User: The target is the mitochondrial protein fmp52 from Aspergillus clavatus, possibly a single domain of it. What site does this 78-residue minibinder cover?

Target: RVDTISRKTPPAAASAPQAKLTTFVSDDTSRWASQLSALTPTPSIFMSAFGTTRAAAGGFDNQYKVEHGLNVEMARAARDAGTKVYVLISSSGASKTSSFAYPRMKGEIEDDVKALGFERTVILRPGLISGQREESRPAEAAVRFIAGFAGKIYSGLKDGWAQDADVIARAAVNAGLKALEGDVPAGSEKVWVLTGSDIIRFGGKN

Starting binder: NEEEEELAIKLLKQDIKLQQLQEILFLRRMAAAAAGKIPLAAVDADDDDDDDEEIEEEAKKVEDQAPSFVAYNPNASQ

In silico complex, binder last:
Amino acid sequence: RVDTISRKTPPAAASAPQAKLTTFVSDDTSRWASQLSALTPTPSIFMSAFGTTRAAAGGFDNQYKVEHGLNVEMARAARDAGTKVYVLISSSGASKTSSFAYPRMKGEIEDDVKALGFERTVILRPGLISGQREESRPAEAAVRFIAGFAGKIYSGLKDGWAQDADVIARAAVNAGLKALEGDVPAGSEKVWVLTGSDIIRFGGKN
Amino acid sequence: NEEEEELAIKLLKQDIKLQQLQEILFLRRMAAAAAGKIPLAAVDADDDDDDDEEIEEEAKKVEDQAPSFVAYNPNASQ
């Protein structure tokens, strides 16, 4: 059973077969947490790659309120309803101590949802291209490399090689399912972080 | 089941594309600051030049496609 909560019907729902998909659609995001809490049976896995833009939000302060606020509020509602596994798609640059607003927001989301204390928390930290994950990382070197090639990366995304997004999405669903079954790396029982090579491994088509 | 897994993947893929575009916008501003084209403080500024207009237009198209939260129950009956 798949359920979605969004401002508009997601395009993937419109093109999906009439499978077991239920959508809740509302422009009033204050209603979203109660809708999640009302789902029966309670979802086993709650997943978020939710974000918004500065333009849609009307500036970064509003982007932060919407993106950080909804991510934490919705995760809290899922935790309170008894959902066992939370899956967050974050980014490799996420850092709550960043001097820059965007990566700091991502890092604060990560920390605040980890603090909610789900039985299983799964955090994916992708970079922008799957093949770039083979690099050695210090995170600083990876950020500088990606920044130097951001224009090429955007061209690839625009030209329809969104397989990187497909790989990340597959990794998120597969890791969520494994976490639900308790099949996680040693030491990752409460929080399991997947980075580049993990994402490639778990995002492969069977 | 596999149909539900693929549906969850497709729903997340849309949202991930928006995140990738937002990350690209941030990295382009960082690259511009590193090249001395904008001051470092402008990385966080809300006023954008037309240098990133194409990416912002694409991000707006994806945002208009309604990012979502996805709840999944692999064992639920109908």
């Amino acid at each position: 059973r798949v359920d979605t909560i969004s401002r508009k019907t997601p395009p993937a729902a419109a093109s999906a077969p009439q499978a077991k998909l239920t959508t809740f659609v509302s422009d009033d995001t204050s209603r979203w947490a109660s809708q999640l809490s009302a789902l029966t049976p309670t979802p086993s896995i709650f997943m978020s790659a939710f974000g918004t833009t500065r333009a849609a939000a009307g500036g970064f302060d509003n982007q932060y309120k919407v993106e950080h606020g909804l991510n934490v509020e919705m995760a809290r509602a899922a935790r309170d309803a008894g959902t066992k596994v939370y899956v967050l798609i974050s980014s490799s640059g996420a850092s709550k101590t960043s001097s820059f607003a965007y990566p700091r927001m991502k890092g604060e989301i990560e920390d605040d949802v980890k603090a909610l204390g789900f039985e299983r928390t799964v955090i994916l930290r992708p970079g922008l291209i799957s093949g770039q994950r083979e690099e050695s990382r210090p995170a600083e070197a990876a950020v500088r490399f990606i920044a130097g090639f951001a224009g090429k990366i955007y061209s690839g995304l625009k030209d329809g090689w969104a397989q990187d997004a497909d790989v990340i999405a597959r990794a998120a669903v597969n890791a969520g399912l494994k976490a639900l079954e308790g099949d996680v790396p040693a030491g990752s029982e409460k929080v399991w972080v997947l980075t580049g090579s993990d994402i490639i491994r778990f995002g492969g088509k069977n | 089941n596999e149909e539900e897994e693929e549906l969850a993947i497709k729903l997340l893929k849309q949202d991930i594309k928006l995140q990738q575009l937002q990350e690209i916008l941030f990295l382009r501003r960082m690259a511009a600051a590193a090249a001395g084209k904008i001051p470092l403080a402008a990385v966080d500024a809300d006023d954008d030049d037309d240098d990133d207009e194409e990416i912002e237009e694409e991000a707006k198209k994806v945002e208009d496609q309604a990012p979502s939260f996805v709840a999944y129950n692999p064992n639920a009956s109908q």

Model: Its long first helix lies along target helices and loops, while a strand near its end pairs with two target strands. All structures and binding effects here are computed predictions, not measurements. Each step edits the binder and is compared with the running best.

User: What does Asn73 to Asp do?

Model: It ranks slightly higher and is kept. This strand residue still pairs with target Arg1 and hydrogen-bonds to target Ser44, but leaves target Thr42 and Pro43. The contacts don't explain the gain.

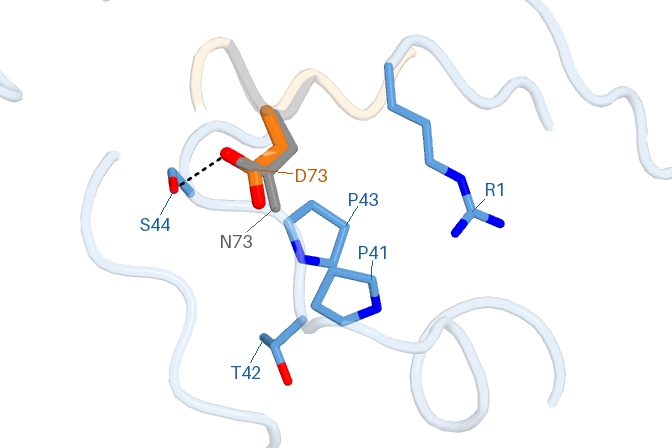
Asn73 to Asp, with the old side chain gray, the new one orange, and target residues, including Arg1 and Ser44, blue. The close-ups each come from a single predicted structure, whose polar contacts are dashed; a bond that most other predictions lack is treated as absent in the text.

User: And Gln19 to Asn?

Model: That is expected to hurt, so Gln stays. From the first helix, Gln hydrogen-bonds to the backbones of target Ala49 and Ile89. Asn keeps only the former bond, probably because it is one carbon shorter.

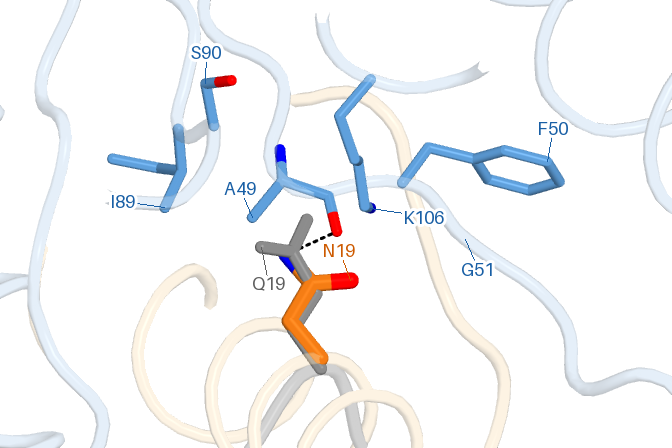
Gln19 to Asn near target Ala49, Ile89 and Lys106.

User: What about Ala66 to Trp?

Model: The ranking hardly moves, and Ala stays. In this loop Ala rests against target Lys8, whereas Trp only grazes target Pro11, apparently finding no pocket for its ring.

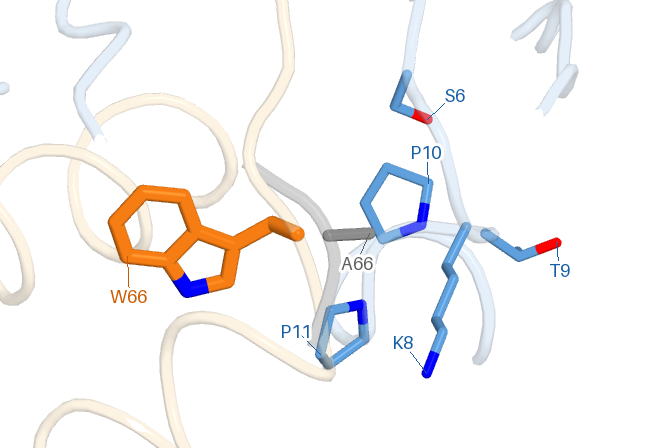
Ala66 to Trp near target Lys8 and Pro11.

User: How do Leu7 to Glu, Leu18 to Tyr and Glu23 to Phe fare?

Model: They slightly underperform in silico and are dropped. Along the first helix, Tyr18 gains a hydrogen bond to target Thr53 and Phe23 adds packing against target Tyr102, but Glu7 loses target Val2. Placing a charge on a hydrophobic patch may outweigh the gains.

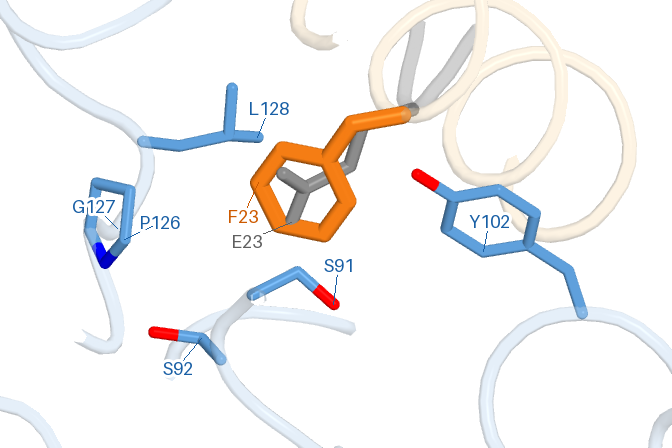
Glu23 to Phe near target Ser91, Tyr102 and Leu128.

User: And Asp15 to Ser, Ser68 to Pro and Ala71 to Met?

Model: The modelled interface improves slightly, and all three carry forward. Ser15 keeps the helix's contact with target Ala49, and Pro68 settles its loop against target Trp32 and Phe50. On the strand, Met71 reaches beyond target Pro43 to hydrophobic target Ile5, Leu36, Leu39 and Phe46. Fuller packing plausibly helps, though no edit is isolated.

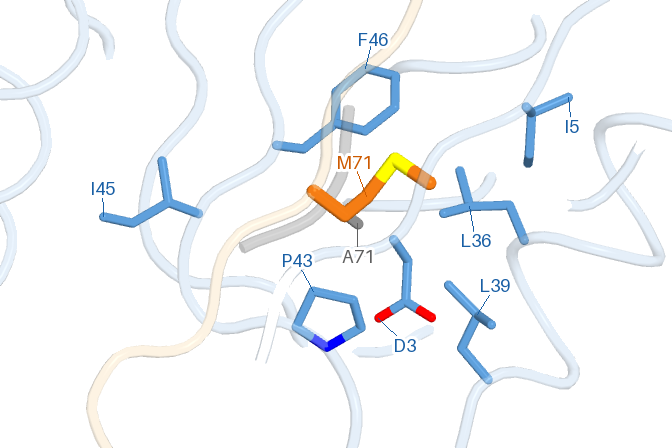
Ala71 to Met near target Leu36, Leu39 and Phe46.

User: What follows from Ile9 to Val, Glu23 to Gln and Leu40 to Ile?

Model: The design ranks about level, so none is kept. Val9 and Ile40 retain their helices' contacts, as similar hydrophobic residues often do. Gln23 trades a hydrogen bond to target Ser91 for bonds to the backbones of target Pro126 and Leu128.

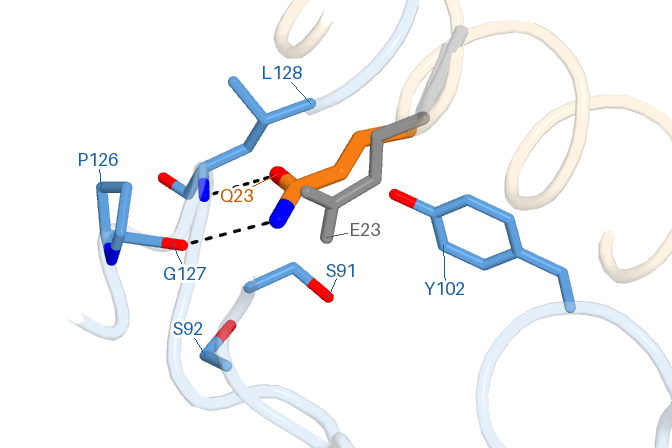
Glu23 to Gln near target Ser91, Pro126 and Leu128.

User: And Leu27 to Glu?

Model: Predicted binding is about unchanged, and Leu stays. This first-helix position shifts from target Ile146 and Ala147 to target Phe145. Its tolerance of charge suggests partial exposure to water.

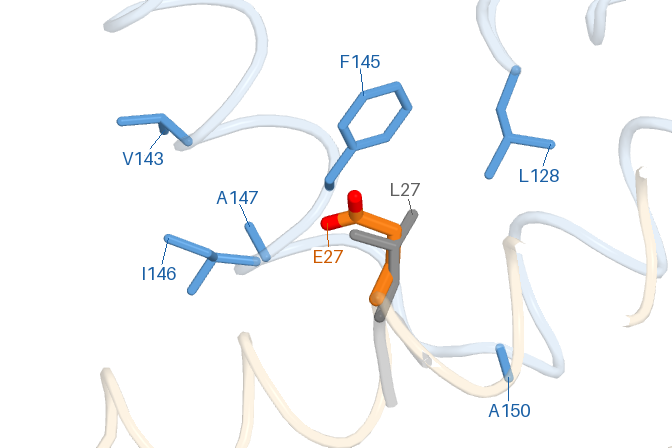
Leu27 to Glu near target Phe145, Ile146 and Ala147.

User: What about reverting Asp73 to Asn?

Model: It ranks about the same, so Asp remains. Asn regains target Thr42 and Pro43, and the strand pairing persists. Both steps at this position suggest little separates these side chains.

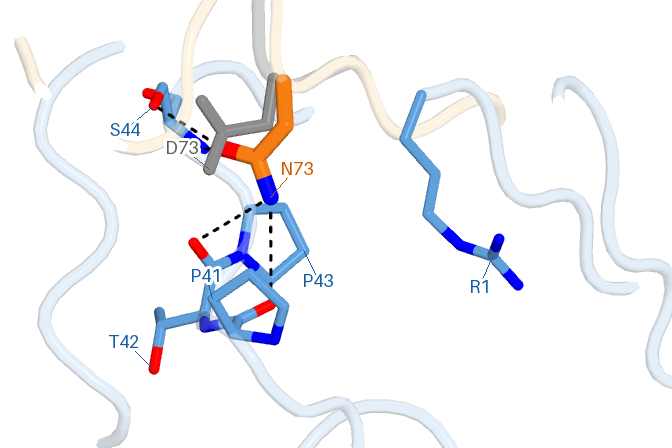
Asp73 to Asn near target Thr42, Pro43 and Ser44.

User: How about Glu4 to Gln, Ala31 to Lys and Met71 to Arg?

Model: This design is less likely to bind, by the model, and is discarded. In the first helix, Gln4 loses target Lys20 and Lys31 loses target Ala147. Arg71 forms a salt bridge with target Asp3 but gives up packing against target Ile5 and Leu39, so charge may suit that pocket poorly.

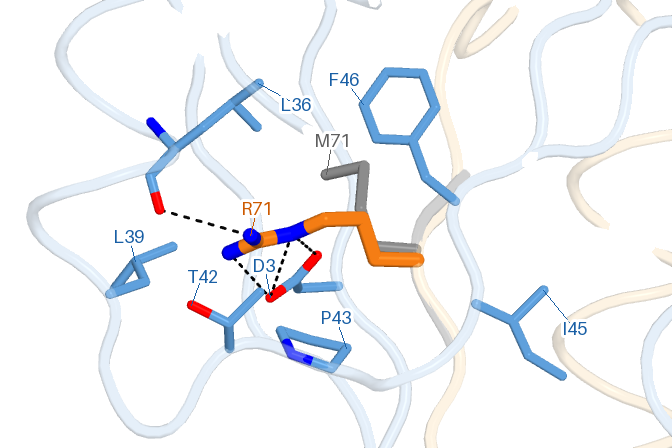
Met71 to Arg near target Asp3, Leu36 and Leu39.

User: And Asn1 to Asp, Arg28 to Trp and Glu54 to Ile?

Model: Together they rank lower and are dropped. Terminal Asp1 gains a salt bridge to target Lys20, while the helical Trp28 and Ile54 pick up target Ile146 and Ile153, respectively. Those gains don't explain the result, though binder Leu21 losing target Tyr154 might contribute.

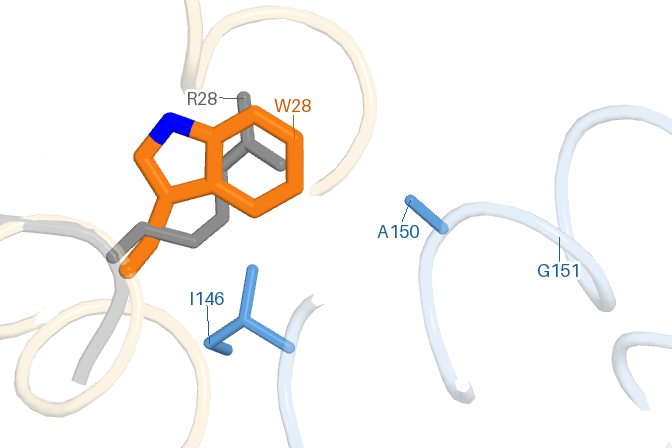
Arg28 to Trp near target Ile146 and Ala150.

User: What do Leu12 to Tyr, Lys13 to Tyr and Glu54 to Tyr do?

Model: The modelled interface deteriorates, so the running best stands. Tyr12 keeps target Met47 and adds target Ser48, Ala49 and Ile89. Tyr13 keeps the same partners without a positive charge beside target Asp166, and Tyr54 loses target Tyr154. The rings at 12 and 13 may crowd the first helix.

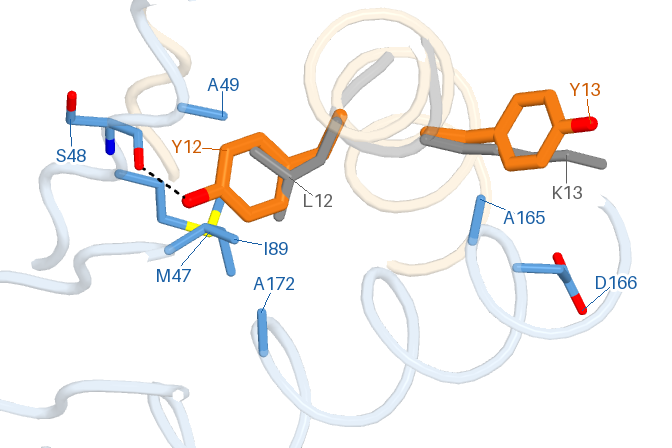
Leu12 to Tyr and Lys13 to Tyr near target Met47, Ile89 and Asp166.

User: And Ile9 to Met, Pro68 to Val and Phe69 to Gln?

Model: They are expected to hurt and are not kept. Met9 touches the same residues as Ile, but Val68 loses target Trp32 and Phe50, and Gln69 on the strand loses target Phe50 and Leu70. A polar amide probably replaces a ring poorly in this aromatic cluster.

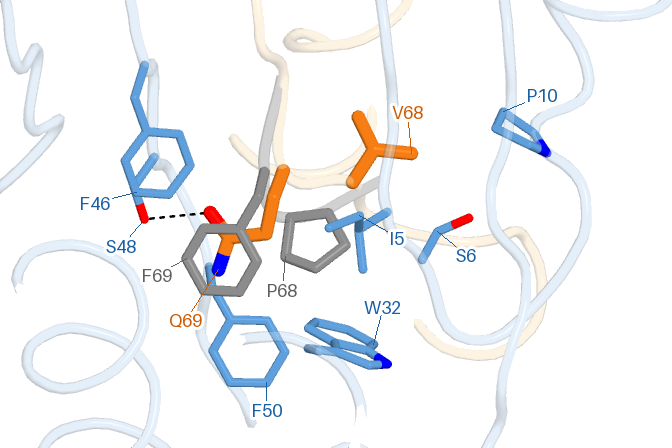
Phe69 to Gln and Pro68 to Val near target Trp32, Phe46 and Phe50.

User: What about Glu5 to Val, Leu11 to Thr and Glu56 to Tyr?

Model: The set underperforms in silico and is dropped. In the first helix, Val5 loosens contact with target Leu177, and Thr11 exchanges target Pro10 and Ala12 for target Leu21. Tyr56 in the third helix adds target Thr53, perhaps too little to offset the two smaller side chains.

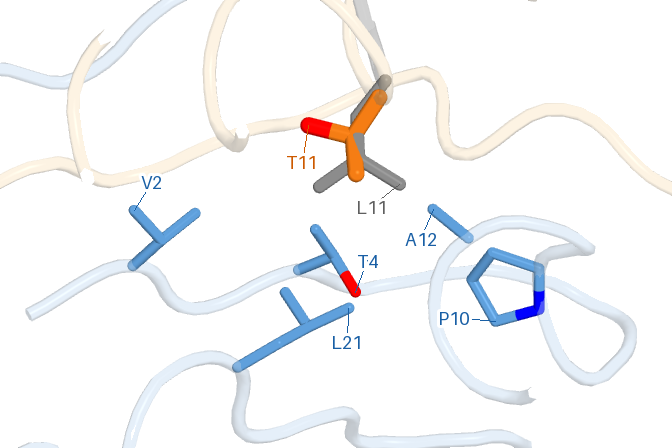
Leu11 to Thr near target Thr4, Pro10 and Leu21.

User: And Lys10 to Phe, Asp44 to Leu and Gln65 to Trp?

Model: These rank lower, leaving the running best unchanged. All sit in helices: Phe10 still touches target Ala12, Trp65 adds target Lys8 and Pro10, and Leu44 shifts its packing from target Ala101 to target Ser99 and Phe100. Asp's side-chain hydrogen bond to target Ala101 gives way to one between backbones, a possible cost.

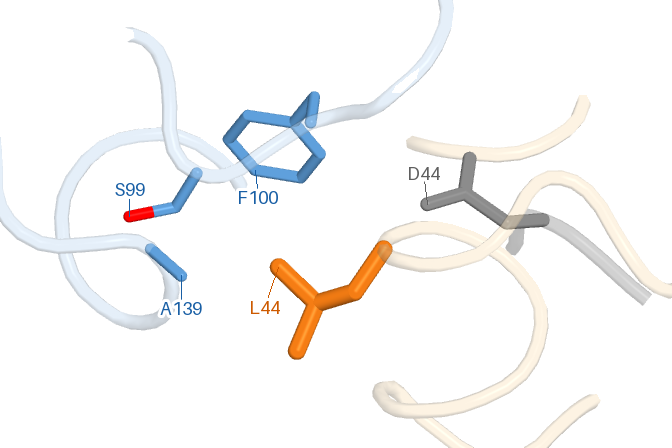
Asp44 to Leu near target Ser99 and Phe100, with the old binder overlaid on the new pose.

User: How do Ile9 to Val, Glu23 to Gln, Asp64 to Glu and Pro67 to Val fare?

Model: They outperform the running best in silico and carry forward. Val9 keeps its partners, and Gln23 hydrogen-bonds to the backbone of target Pro126 instead of to target Ser91. Glu64 in the third helix loses a salt bridge to target Lys8, while Val67 in the loop adds target Ser6. The first two edits were neutral alongside Leu40 to Ile, so the other two, or the combination, may matter.

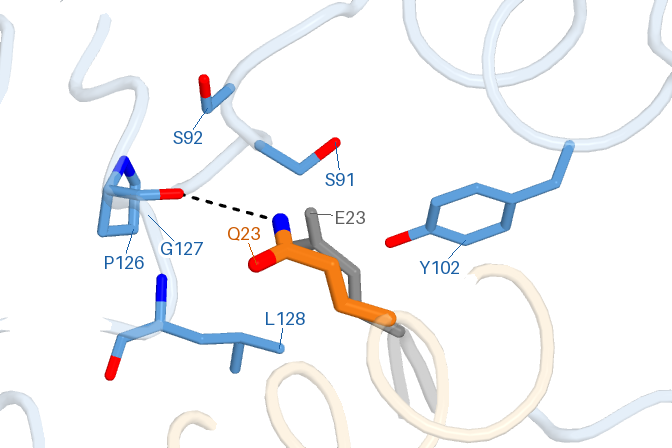
Glu23 to Gln near target Tyr102, Pro126 and Leu128.

User: And Ile24 to Met, Asp48 to Ile and Asp50 to Glu?

Model: They are expected to help and are kept. Met24 in the first helix exchanges target Ile153 and Tyr154 for target Ala150. Loop residue 48, previously without a steady partner, now lies against target Arg54 and Phe60, while residue 50 still has none. The new hydrophobic contact may contribute, but its share is unknown.

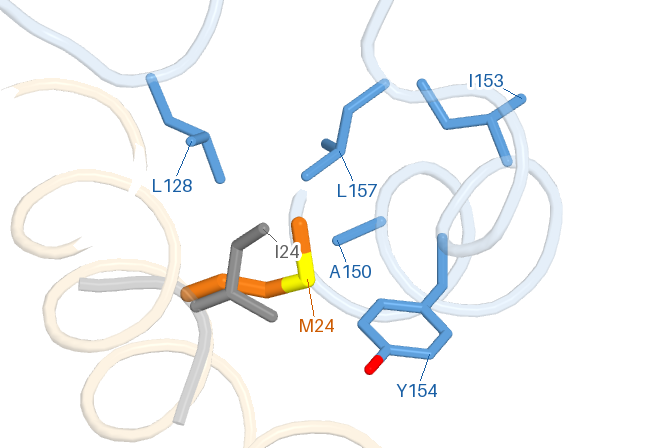
Ile24 to Met near target Leu128, Ala150 and Leu157.

User: Which design ranks highest overall?

Model: The one from that step, which ranks far higher than the start and has a confidently predicted interface.

Final binder: NEEEEELAVKLLKQSIKLQQLQQMLFLRRMAAAAAGKIPLAAVDADDIDEDDEEIEEEAKKVEEQAVPFVMYDPNASQ

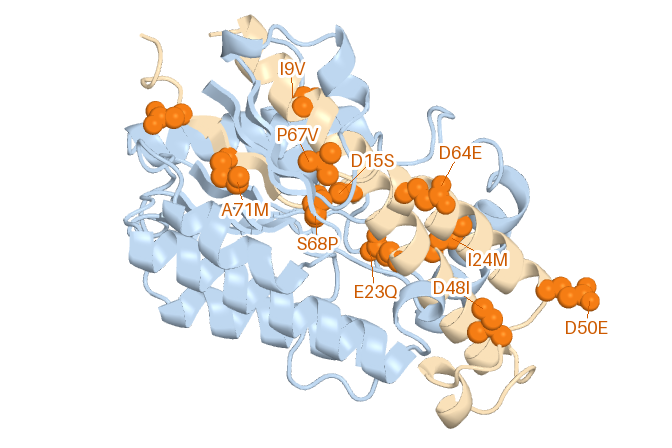
The final complex, with the target pale blue, the binder pale orange, and side chains that differ from the start as orange spheres.

User: What does this target want from a binder?

Model: The predictions favor a strand paired with the target's backbone and anchored by hydrophobic side chains: binder Pro68 and Phe69 against target Trp32 and Phe50, and binder Met71 among target Leu36, Leu39 and Phe46.

Along the binder's first helix, they favor leucines at 7, 11 and 12, Lys13 beside target Asp166, and an amide with glutamine's reach at 19. Binder Met24 and Ile48 cover hydrophobic patches at target Leu128 and Phe60, respectively. Binder positions 27, 66 and 73 appear more tolerant.

The predictions argue against shortening binder Gln19 and, less certainly because the edits were grouped, against charge at 7 or 71, a polar residue at 69, or bulky rings at 12 and 13.